Biochemist: The target is a RiboL-PSP-HEPN domain-containing protein from Rhizobium: MANLRDIFDRPFAGPEMRQKYEAALGEFLVTFNATENYMRFTAEEICKSLDQSELWKKHLASDDFSRQLKNLRLLILVEPFFSDTPFDRLEKLNTTRNKLAHGHYDQDLFSDDFEIVGKKDRTRISIEEIKKATAEAGDLWNELGWNLSRFWESQHGGYSVDGTG

The starting design is a 66-residue minibinder: SEELVSRLKSALSKLIRDLVEAGKNFSETRDAGKQAVRELQEAGEFTELSEHEVEMAIHIAQAQAQ

Predicted structure:
Amino acid sequence: MANLRDIFDRPFAGPEMRQKYEAALGEFLVTFNATENYMRFTAEEICKSLDQSELWKKHLASDDFSRQLKNLRLLILVEPFFSDTPFDRLEKLNTTRNKLAHGHYDQDLFSDDFEIVGKKDRTRISIEEIKKATAEAGDLWNELGWNLSRFWESQHGGYSVDGTG
Amino acid sequence: SEELVSRLKSALSKLIRDLVEAGKNFSETRDAGKQAVRELQEAGEFTELSEHEVEMAIHIAQAQAQ
């Protein structure tokens, strides 16, 4: 929440552009959180399928995206159902999220562009780049969601050994 | 219970299949499923299922529709 407090300056550009920027950022963060939740659900369900719910609760559950990703990589070694998980894209998405969530926003006095002042550097980011990041987060959410759905169907679909339902 | 999850999945099957066939993505079909479950539960059906069991039924129906 502190990282999402009012990112605003007294810009010379009208409030309409700032409002569009804030809406795009909000949509990205909501979508990213859905992606993160499905990573966590996937790891939890792997542990449940192995009768290891205590391992999940006591040792693997985390609010840190990078730790969640590391734990999921390890779990896939024993549950290869999720071997196609797009880890590189998830890592890149987290890098984008860290820039957007932790940066200070300055609006260019002579344009409608916003500059993100991060802990380590300055980066310029447009509303269009934020929307592209949101689309990627959504694509990742869909991929993780379909994988979890297929996993749950394989575990709980009410099938006999022959697999017909 | 597994029986109730299976019955909920069956109740959602047509709705979810129709949406998937119409080209809706994972999140759109999931949200529609959750709305349908809310309506069923307001009518007194499936009220004993946990949130996890409800999610599982929706996701199984999504997988079977794909």
């Amino acid at each position: 929440m502190a990282n999402l407090r009012d990112i605003f300056d007294r810009p010379f550009a009208g409030p309409e552009m700032r409002q569009k920027y804030e809406a795009a950022l909000g949509e990205f963060l909501v979508t990213f959180n859905a992606t993160e939740n499905y990573m966590r659900f996937t790891a939890e369900e792997i542990c449940k399928s192995l009768d290891q719910s205590e391992l999940w609760k006591k040792h693997l559950a985390s609010d840190d995206f990078s730790r969640q990703l590391k734990n999921l990589r390890l779990l896939i070694l024993v549950e290869p159902f999720f071997s196609d998980t797009p880890f590189d894209r998830l890592e890149k998405l987290n890098t984008t999220r860290n820039k957007l969530a932790h940066g200070h926003y300055d609006q260019d006095l002579f344009s409608d562009d916003f500059e993100i002042v991060g802990k380590k550097d300055r980066t310029r980011i447009s509303i269009e780049e934020i929307k592209k990041a949101t689309a990627e987060a959504g694509d990742l959410w869909n991929e993780l969601g379909w994988n979890l759905s297929r996993f749950w169907e394989s575990q709980h679909g009410g099938y006999s050994v022959d697999g017909t339902g | 219970s597994e029986e109730l999850v299976s019955r909920l999945k069956s109740a959602l099957s047509k709705l979810i299949r129709d949406l998937v066939e119409a080209g809706k993505n994972f999140s759109e079909t999931r949200d529609a499923g959750k709305q349908a479950v809310r309506e069923l539960q307001e009518a007194g059906e499936f009220t004993e299922l946990s949130e996890h069991e409800v999610e599982m039924a929706i996701h199984i129906a999504q997988a079977q529709a794909q």

How does it sit?

Structural biologist: Its second and third helices lie against a helical, aromatic-rich surface. Binder Phe26 nestles among target Tyr38, Trp141, Asn142, Gly145 and Trp146, while the third helix runs past target Trp152. All the structures and outcomes here are model predictions rather than experimental results.

Biochemist: Does the binder lose affinity with isoleucine in place of Met56, serine for His59, tyrosine for Ile60 and valine for Gln66?

Structural biologist: Yes, predicted affinity falls sharply, and no reliable pose emerges. Met56, His59 and Ile60 all rested on target Trp152, and Gln66 hydrogen-bonded to target Arg150. Reshaping so much of the third helix's contact face may spoil the fit.

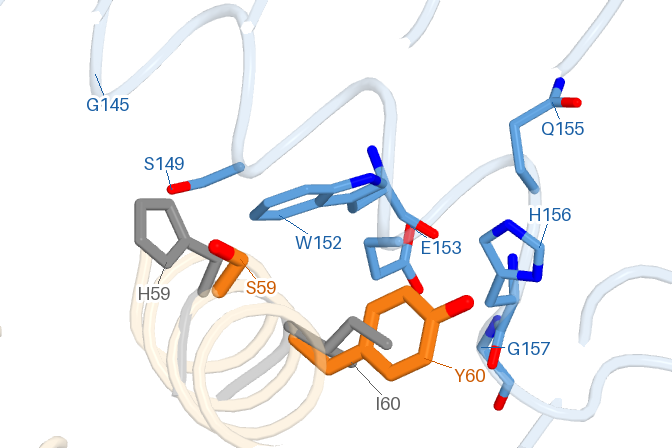
Tyrosine for Ile60 and serine for His59, overlaid on the earlier pose near target Ser149, Trp152 and His156, with old side chains gray, new ones orange and target residues blue. Only one of the repeated predictions is pictured each time, with dashes for its possible hydrogen bonds; the text goes by what most predictions agree on, which may be fewer bonds.

Biochemist: Glutamine in place of His59, tryptophan for Gln66: good or bad for binding?

Structural biologist: Bad; modelled binding drops steeply, with no dependable pose. His59 hydrogen-bonded to target Tyr38 and lay against Ser149 and Trp152. Glutamine is polar but lacks a ring, and tryptophan may fit poorly beside target Arg150.

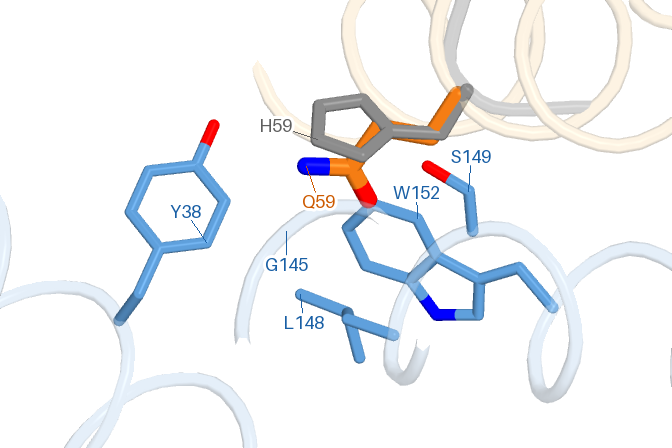
Glutamine for His59, overlaid on the earlier pose near target Tyr38 and Trp152.

Biochemist: True or false: glutamine in place of Asn25, with valine for Arg30, weakens binding.

Structural biologist: True, it is predicted to bind less tightly, and its placement is uncertain. Asn25 touched target Asn142, and Arg30 hydrogen-bonded to target Tyr38. Valine cannot make that bond and suits helices poorly, though either replacement could be responsible.

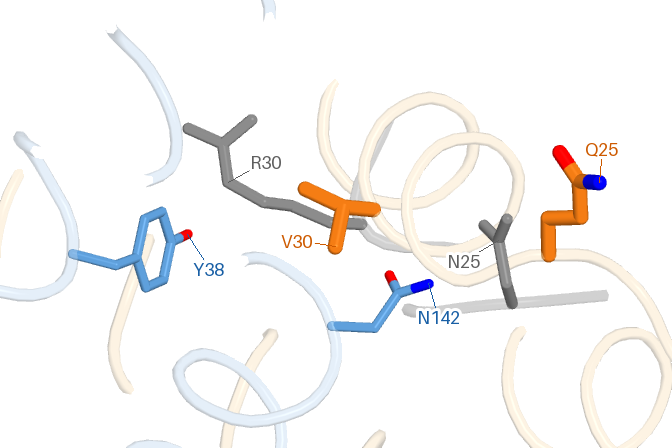
Glutamine for Asn25 and valine for Arg30, overlaid on the earlier pose near target Tyr38 and Asn142.

Biochemist: Does tyrosine in place of His52 cost affinity?

Structural biologist: No, it gains predicted affinity and becomes the current lead. In the third helix, histidine hydrogen-bonded to target Glu45 and Lys48 and touched Trp152. Tyrosine keeps the Glu45 bond and packs against all three, so its larger ring probably more than repays the lost Lys48 bond.

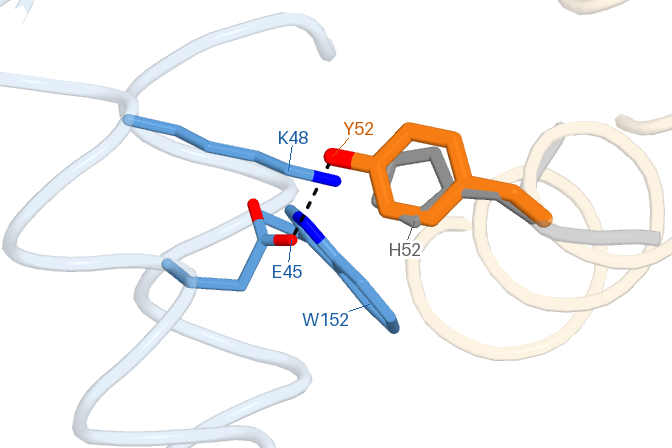
Tyrosine for His52 beside target Glu45, Lys48 and Trp152.

Biochemist: Alanine in place of Val20, glutamate for Phe26, asparagine for His59 and valine for Ile60: good idea or bad?

Structural biologist: Bad; computed binding is far weaker, with no trustworthy pose. Val20 only grazed target Trp146, but Phe26, His59 and Ile60 sat against the target's aromatic rings. Smaller side chains, and a charge where Phe26 was, probably suit that surface poorly.

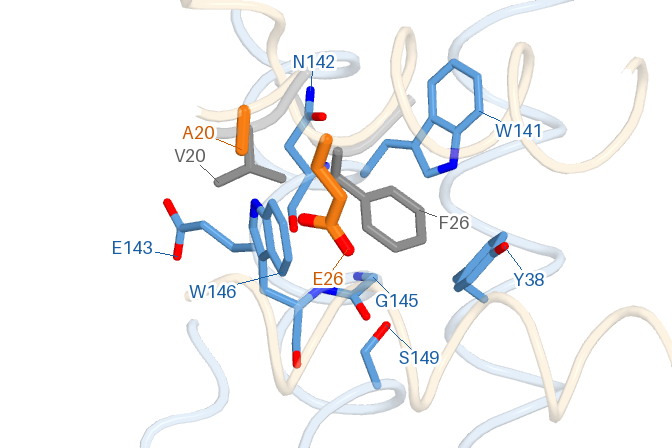
Glutamate for Phe26 and alanine for Val20, overlaid on the earlier pose near target Tyr38, Asn142 and Trp146.

Biochemist: True or false: with lysine in place of Glu2 and proline for Ser27, it binds less tightly than the current lead.

Structural biologist: False; it is expected to bind more tightly, and both are carried forward. Lys2, in the first helix, reaches target Tyr159, where glutamate had no steady contact. Pro27 keeps serine's contact with target Trp141 and trades a backbone hydrogen bond to Asn142 for packing, while binder Asn25 loosens from Asn142. Proline may also steady the start of the second helix, but the credit cannot be divided.

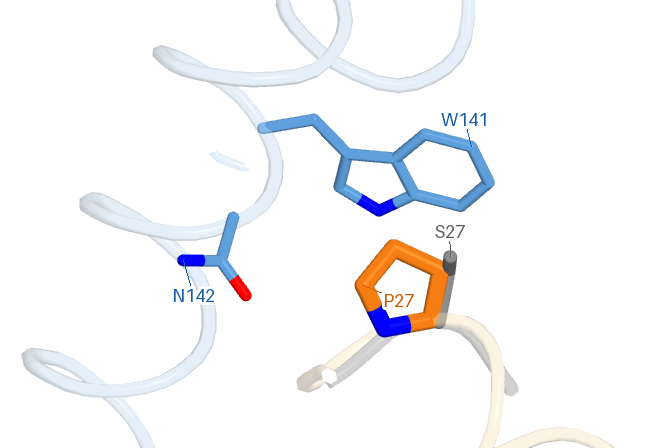
Proline for Ser27 beside target Trp141 and Asn142.

Biochemist: Is affinity lost with methionine in place of Gln62 and glutamate for Gln66?

Structural biologist: No, predicted affinity is about the same, so the current lead stays. Both positions still touch target Trp146, and the terminal Glu66 turns a hydrogen bond with target Arg150 into a salt bridge. Possibly offsetting that, binder Ala63 loses Arg150, and binder Gln64 loses a hydrogen bond to target Glu153.

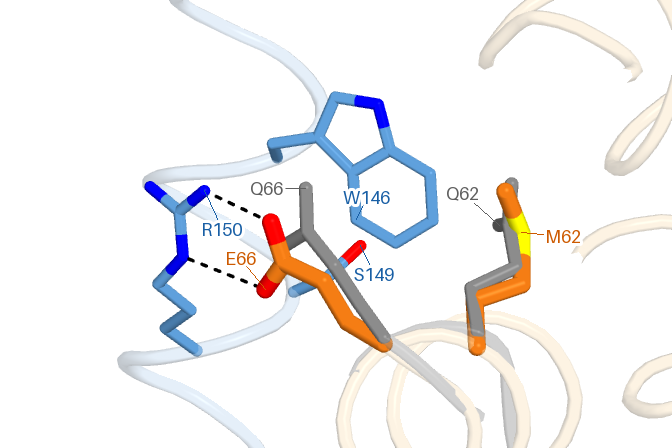
Glutamate for Gln66 and methionine for Gln62 beside target Trp146 and Arg150.

Biochemist: Good or bad for binding: glutamate in place of Gln66 alone?

Structural biologist: Bad; modelled binding falls a long way, and the pose is unresolved. Glutamine's contacts with target Trp146 and Arg150 don't explain this, since an acid should suit arginine. The comparison suggests that Glu66 needs Met62 alongside it.

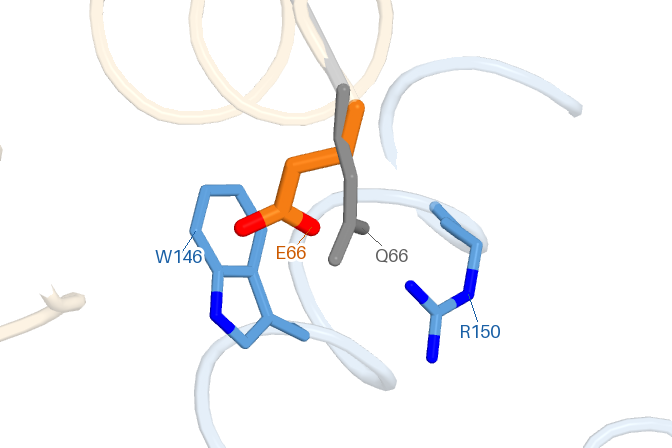
Glutamate for Gln66, overlaid on the earlier pose near target Trp146 and Arg150.

Biochemist: True or false: tryptophan in place of Ser6, with methionine for Gln66, loosens binding.

Structural biologist: True, predicted binding is much weaker, without a convincing pose. Ser6 sat against Ser160 in a target loop, where tryptophan may be too bulky. Methionine also gives up glutamine's hydrogen bond to target Arg150.

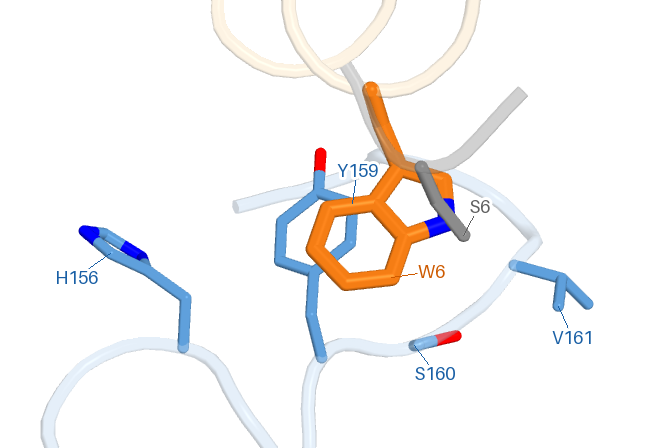
Tryptophan for Ser6 near target Tyr159, Ser160 and Val161.

Biochemist: Does the variant with aspartate in place of His59 and asparagine for Gln64 lose affinity?

Structural biologist: Yes, a great deal by prediction, and it finds no settled pose. Aspartate puts a short, charged group where a ring met target Tyr38 and Trp152. Asparagine may be too short to keep Gln64's hydrogen bond to target Glu153.

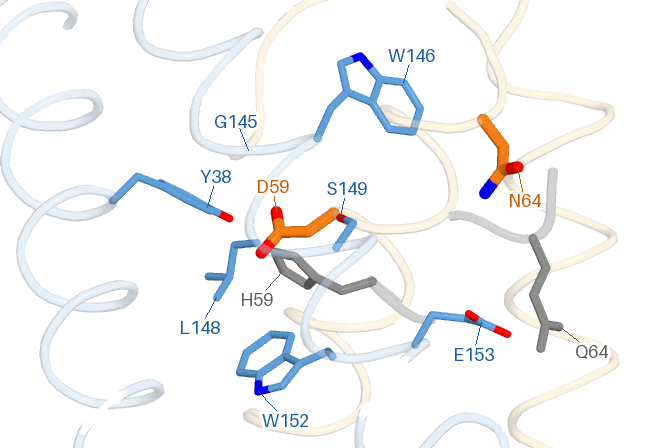
Aspartate for His59 and asparagine for Gln64, overlaid on the earlier pose near target Tyr38, Trp152 and Glu153.

Biochemist: Arginine in place of Lys9, tyrosine for Arg30, methionine for Gln62 and glutamate for Gln66: good idea or bad?

Structural biologist: Good; computed affinity rises, and all four enter the current lead. Met62 and Glu66 again rest on target Trp146, with the Arg150 salt bridge and the same losses at binder Ala63 and Gln64. That pair was neutral before, which points to the other two. Yet Arg9 merely brushes target Tyr159, where lysine had no steady contact, and Tyr30 trades a hydrogen bond to target Tyr38 for a faint touch. The contacts leave the gain unexplained.

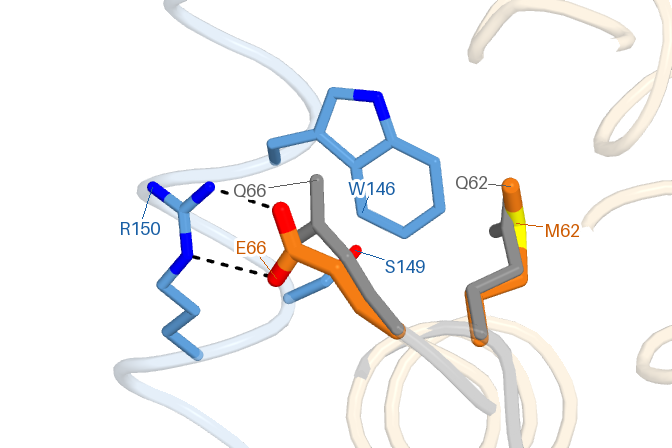
Glutamate for Gln66 and methionine for Gln62 beside target Trp146, Ser149 and Arg150.

Biochemist: True or false: leucine in place of Glu3, arginine for His59, leucine for Ala63 and glutamine for Glu66 give a weaker binder.

Structural biologist: True, it is modelled to bind less tightly, in a shifted pose. Arg59 leaves target Tyr38 and Trp152 to hydrogen-bond with Asn142, Leu63 moves onto target Trp146 and Arg150, and Leu3 grazes target Tyr159. Gln66 loses the salt bridge, and binder Phe26 loses target Tyr38, Gly145 and its backbone bond to Asn142. The larger side chains may push the binder out of register, despite new contacts elsewhere.

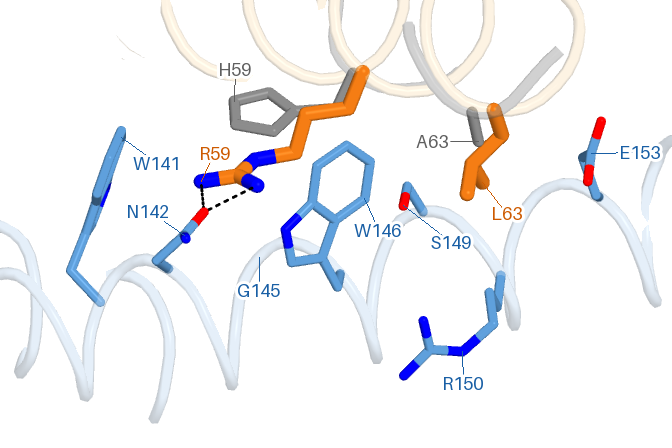
Arginine for His59 and leucine for Ala63 near target Asn142, Trp146 and Arg150, with the old binder overlaid on the new pose.

Biochemist: Does affinity suffer with glutamate in place of Asp31 and serine for Glu55?

Structural biologist: Yes, predicted affinity drops sharply, and the binder docks differently. Glu55 lay on target Trp152, whereas Ser55 meets target Tyr38 and Phe41, with a backbone hydrogen bond to Tyr38. Position 31, previously without a steady partner, skims target Val30. Glu55's longer side chain may have helped hold the original arrangement.

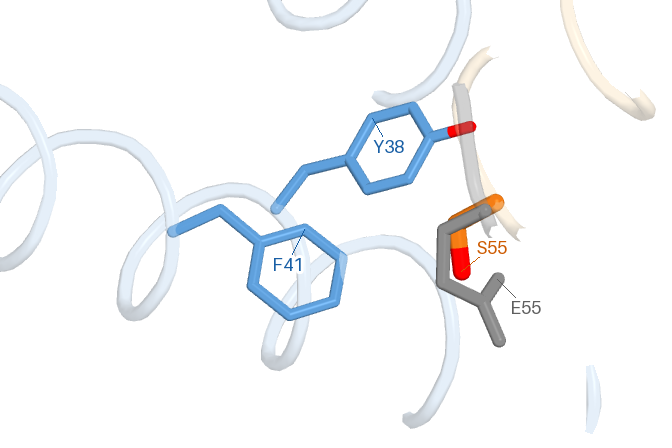
Serine for Glu55 near target Tyr38 and Phe41, with the old binder overlaid on the new pose.

Biochemist: Valine in place of Lys2, leucine for Pro27, valine for Tyr52 and threonine for His59: good or bad?

Structural biologist: Bad; expected binding is far poorer, with no credible pose. Lys2 touched target Tyr159, and Pro27 met Trp141 and Asn142. Tyr52 and His59 each offered target Trp152 a ring while hydrogen-bonding nearby, which short, branched side chains probably cannot match.

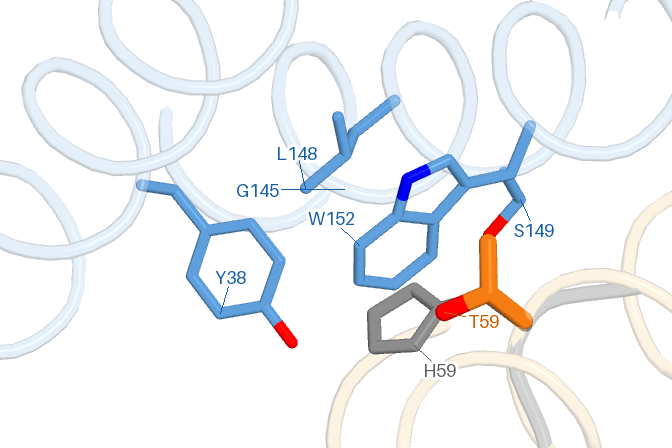
Threonine for His59, overlaid on the earlier pose near target Tyr38, Ser149 and Trp152.

Biochemist: True or false: methionine in place of Phe26, leucine for Glu55, asparagine for Ala63 and arginine for Glu66 weaken binding.

Structural biologist: True, and heavily so in the prediction, which yields no firm pose. Methionine lacks Phe26's flat ring, and Arg66 would face target Arg150 with a like charge. Glu55's fit on target Trp152 and Ala63's against Ser149 and Glu153 may suffer too.

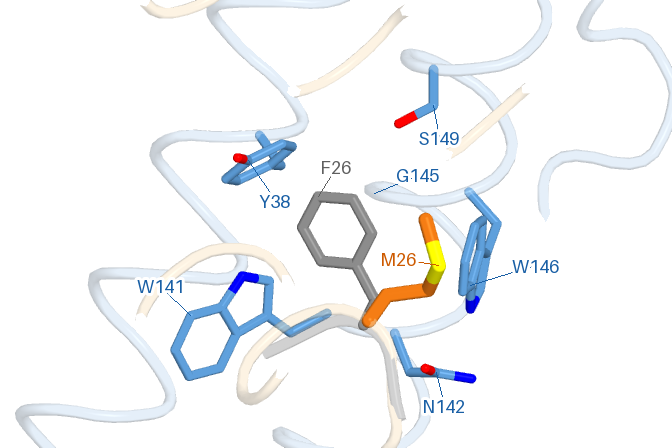
Methionine for Phe26, overlaid on the earlier pose near target Tyr38, Asn142 and Trp146.

Biochemist: Is affinity lost with tyrosine in place of Lys2, threonine for Ser10, histidine for Asn25 and leucine for Tyr30?

Structural biologist: Yes, the computed loss is large, and no clear pose remains. Lys2 lay against target Tyr159, but Ser10 had no steady partner, and Asn25 and Tyr30 only brushed target Asn142 and Tyr38. Such light contacts don't readily explain it.

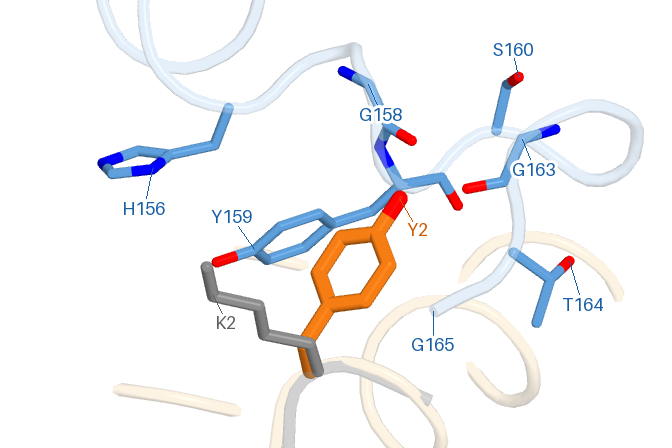
Tyrosine for Lys2, overlaid on the earlier pose near target His156, Tyr159 and Ser160.

Biochemist: Which design comes out best overall?

Structural biologist: The one carrying Lys2, Arg9, Pro27, Tyr30, Tyr52, Met62 and Glu66, predicted to bind far better than the start, with a confidently modelled interface: SKELVSRLRSALSKLIRDLVEAGKNFPETYDAGKQAVRELQEAGEFTELSEYEVEMAIHIAMAQAE

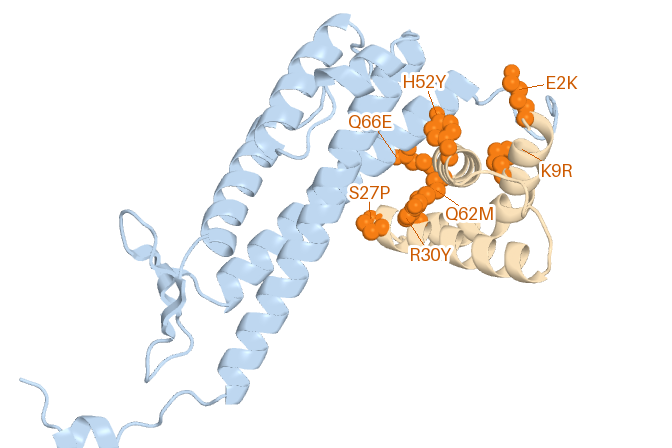
The final complex, with the target pale blue, the binder pale orange and side chains that differ from the start as orange spheres.

Biochemist: So what does this target want from a binder?

Structural biologist: The predictions favor rings against its aromatic surface: binder Phe26 between target Tyr38 and Trp146, His59 bonding to Tyr38 beside Trp152, and Tyr52 spanning Glu45, Lys48 and Trp152. Only Tyr52's benefit is shown in isolation.

Around these, they favor Pro27 on target Trp141, Glu55 and Ile60 on Trp152, Met56 on His156, and a small Ala63 against Ser149. Binder Lys2, Val5 and Ser6 gather on target Tyr159. Glu66 pairs with target Arg150, but fares well only with Met62 on Trp146.

They argue against replacing Phe26 or His59, shortening Glu55, or adding bulk at 6 or 63, although those replacements always came with others. They also warn against relying on a plausible salt bridge alone.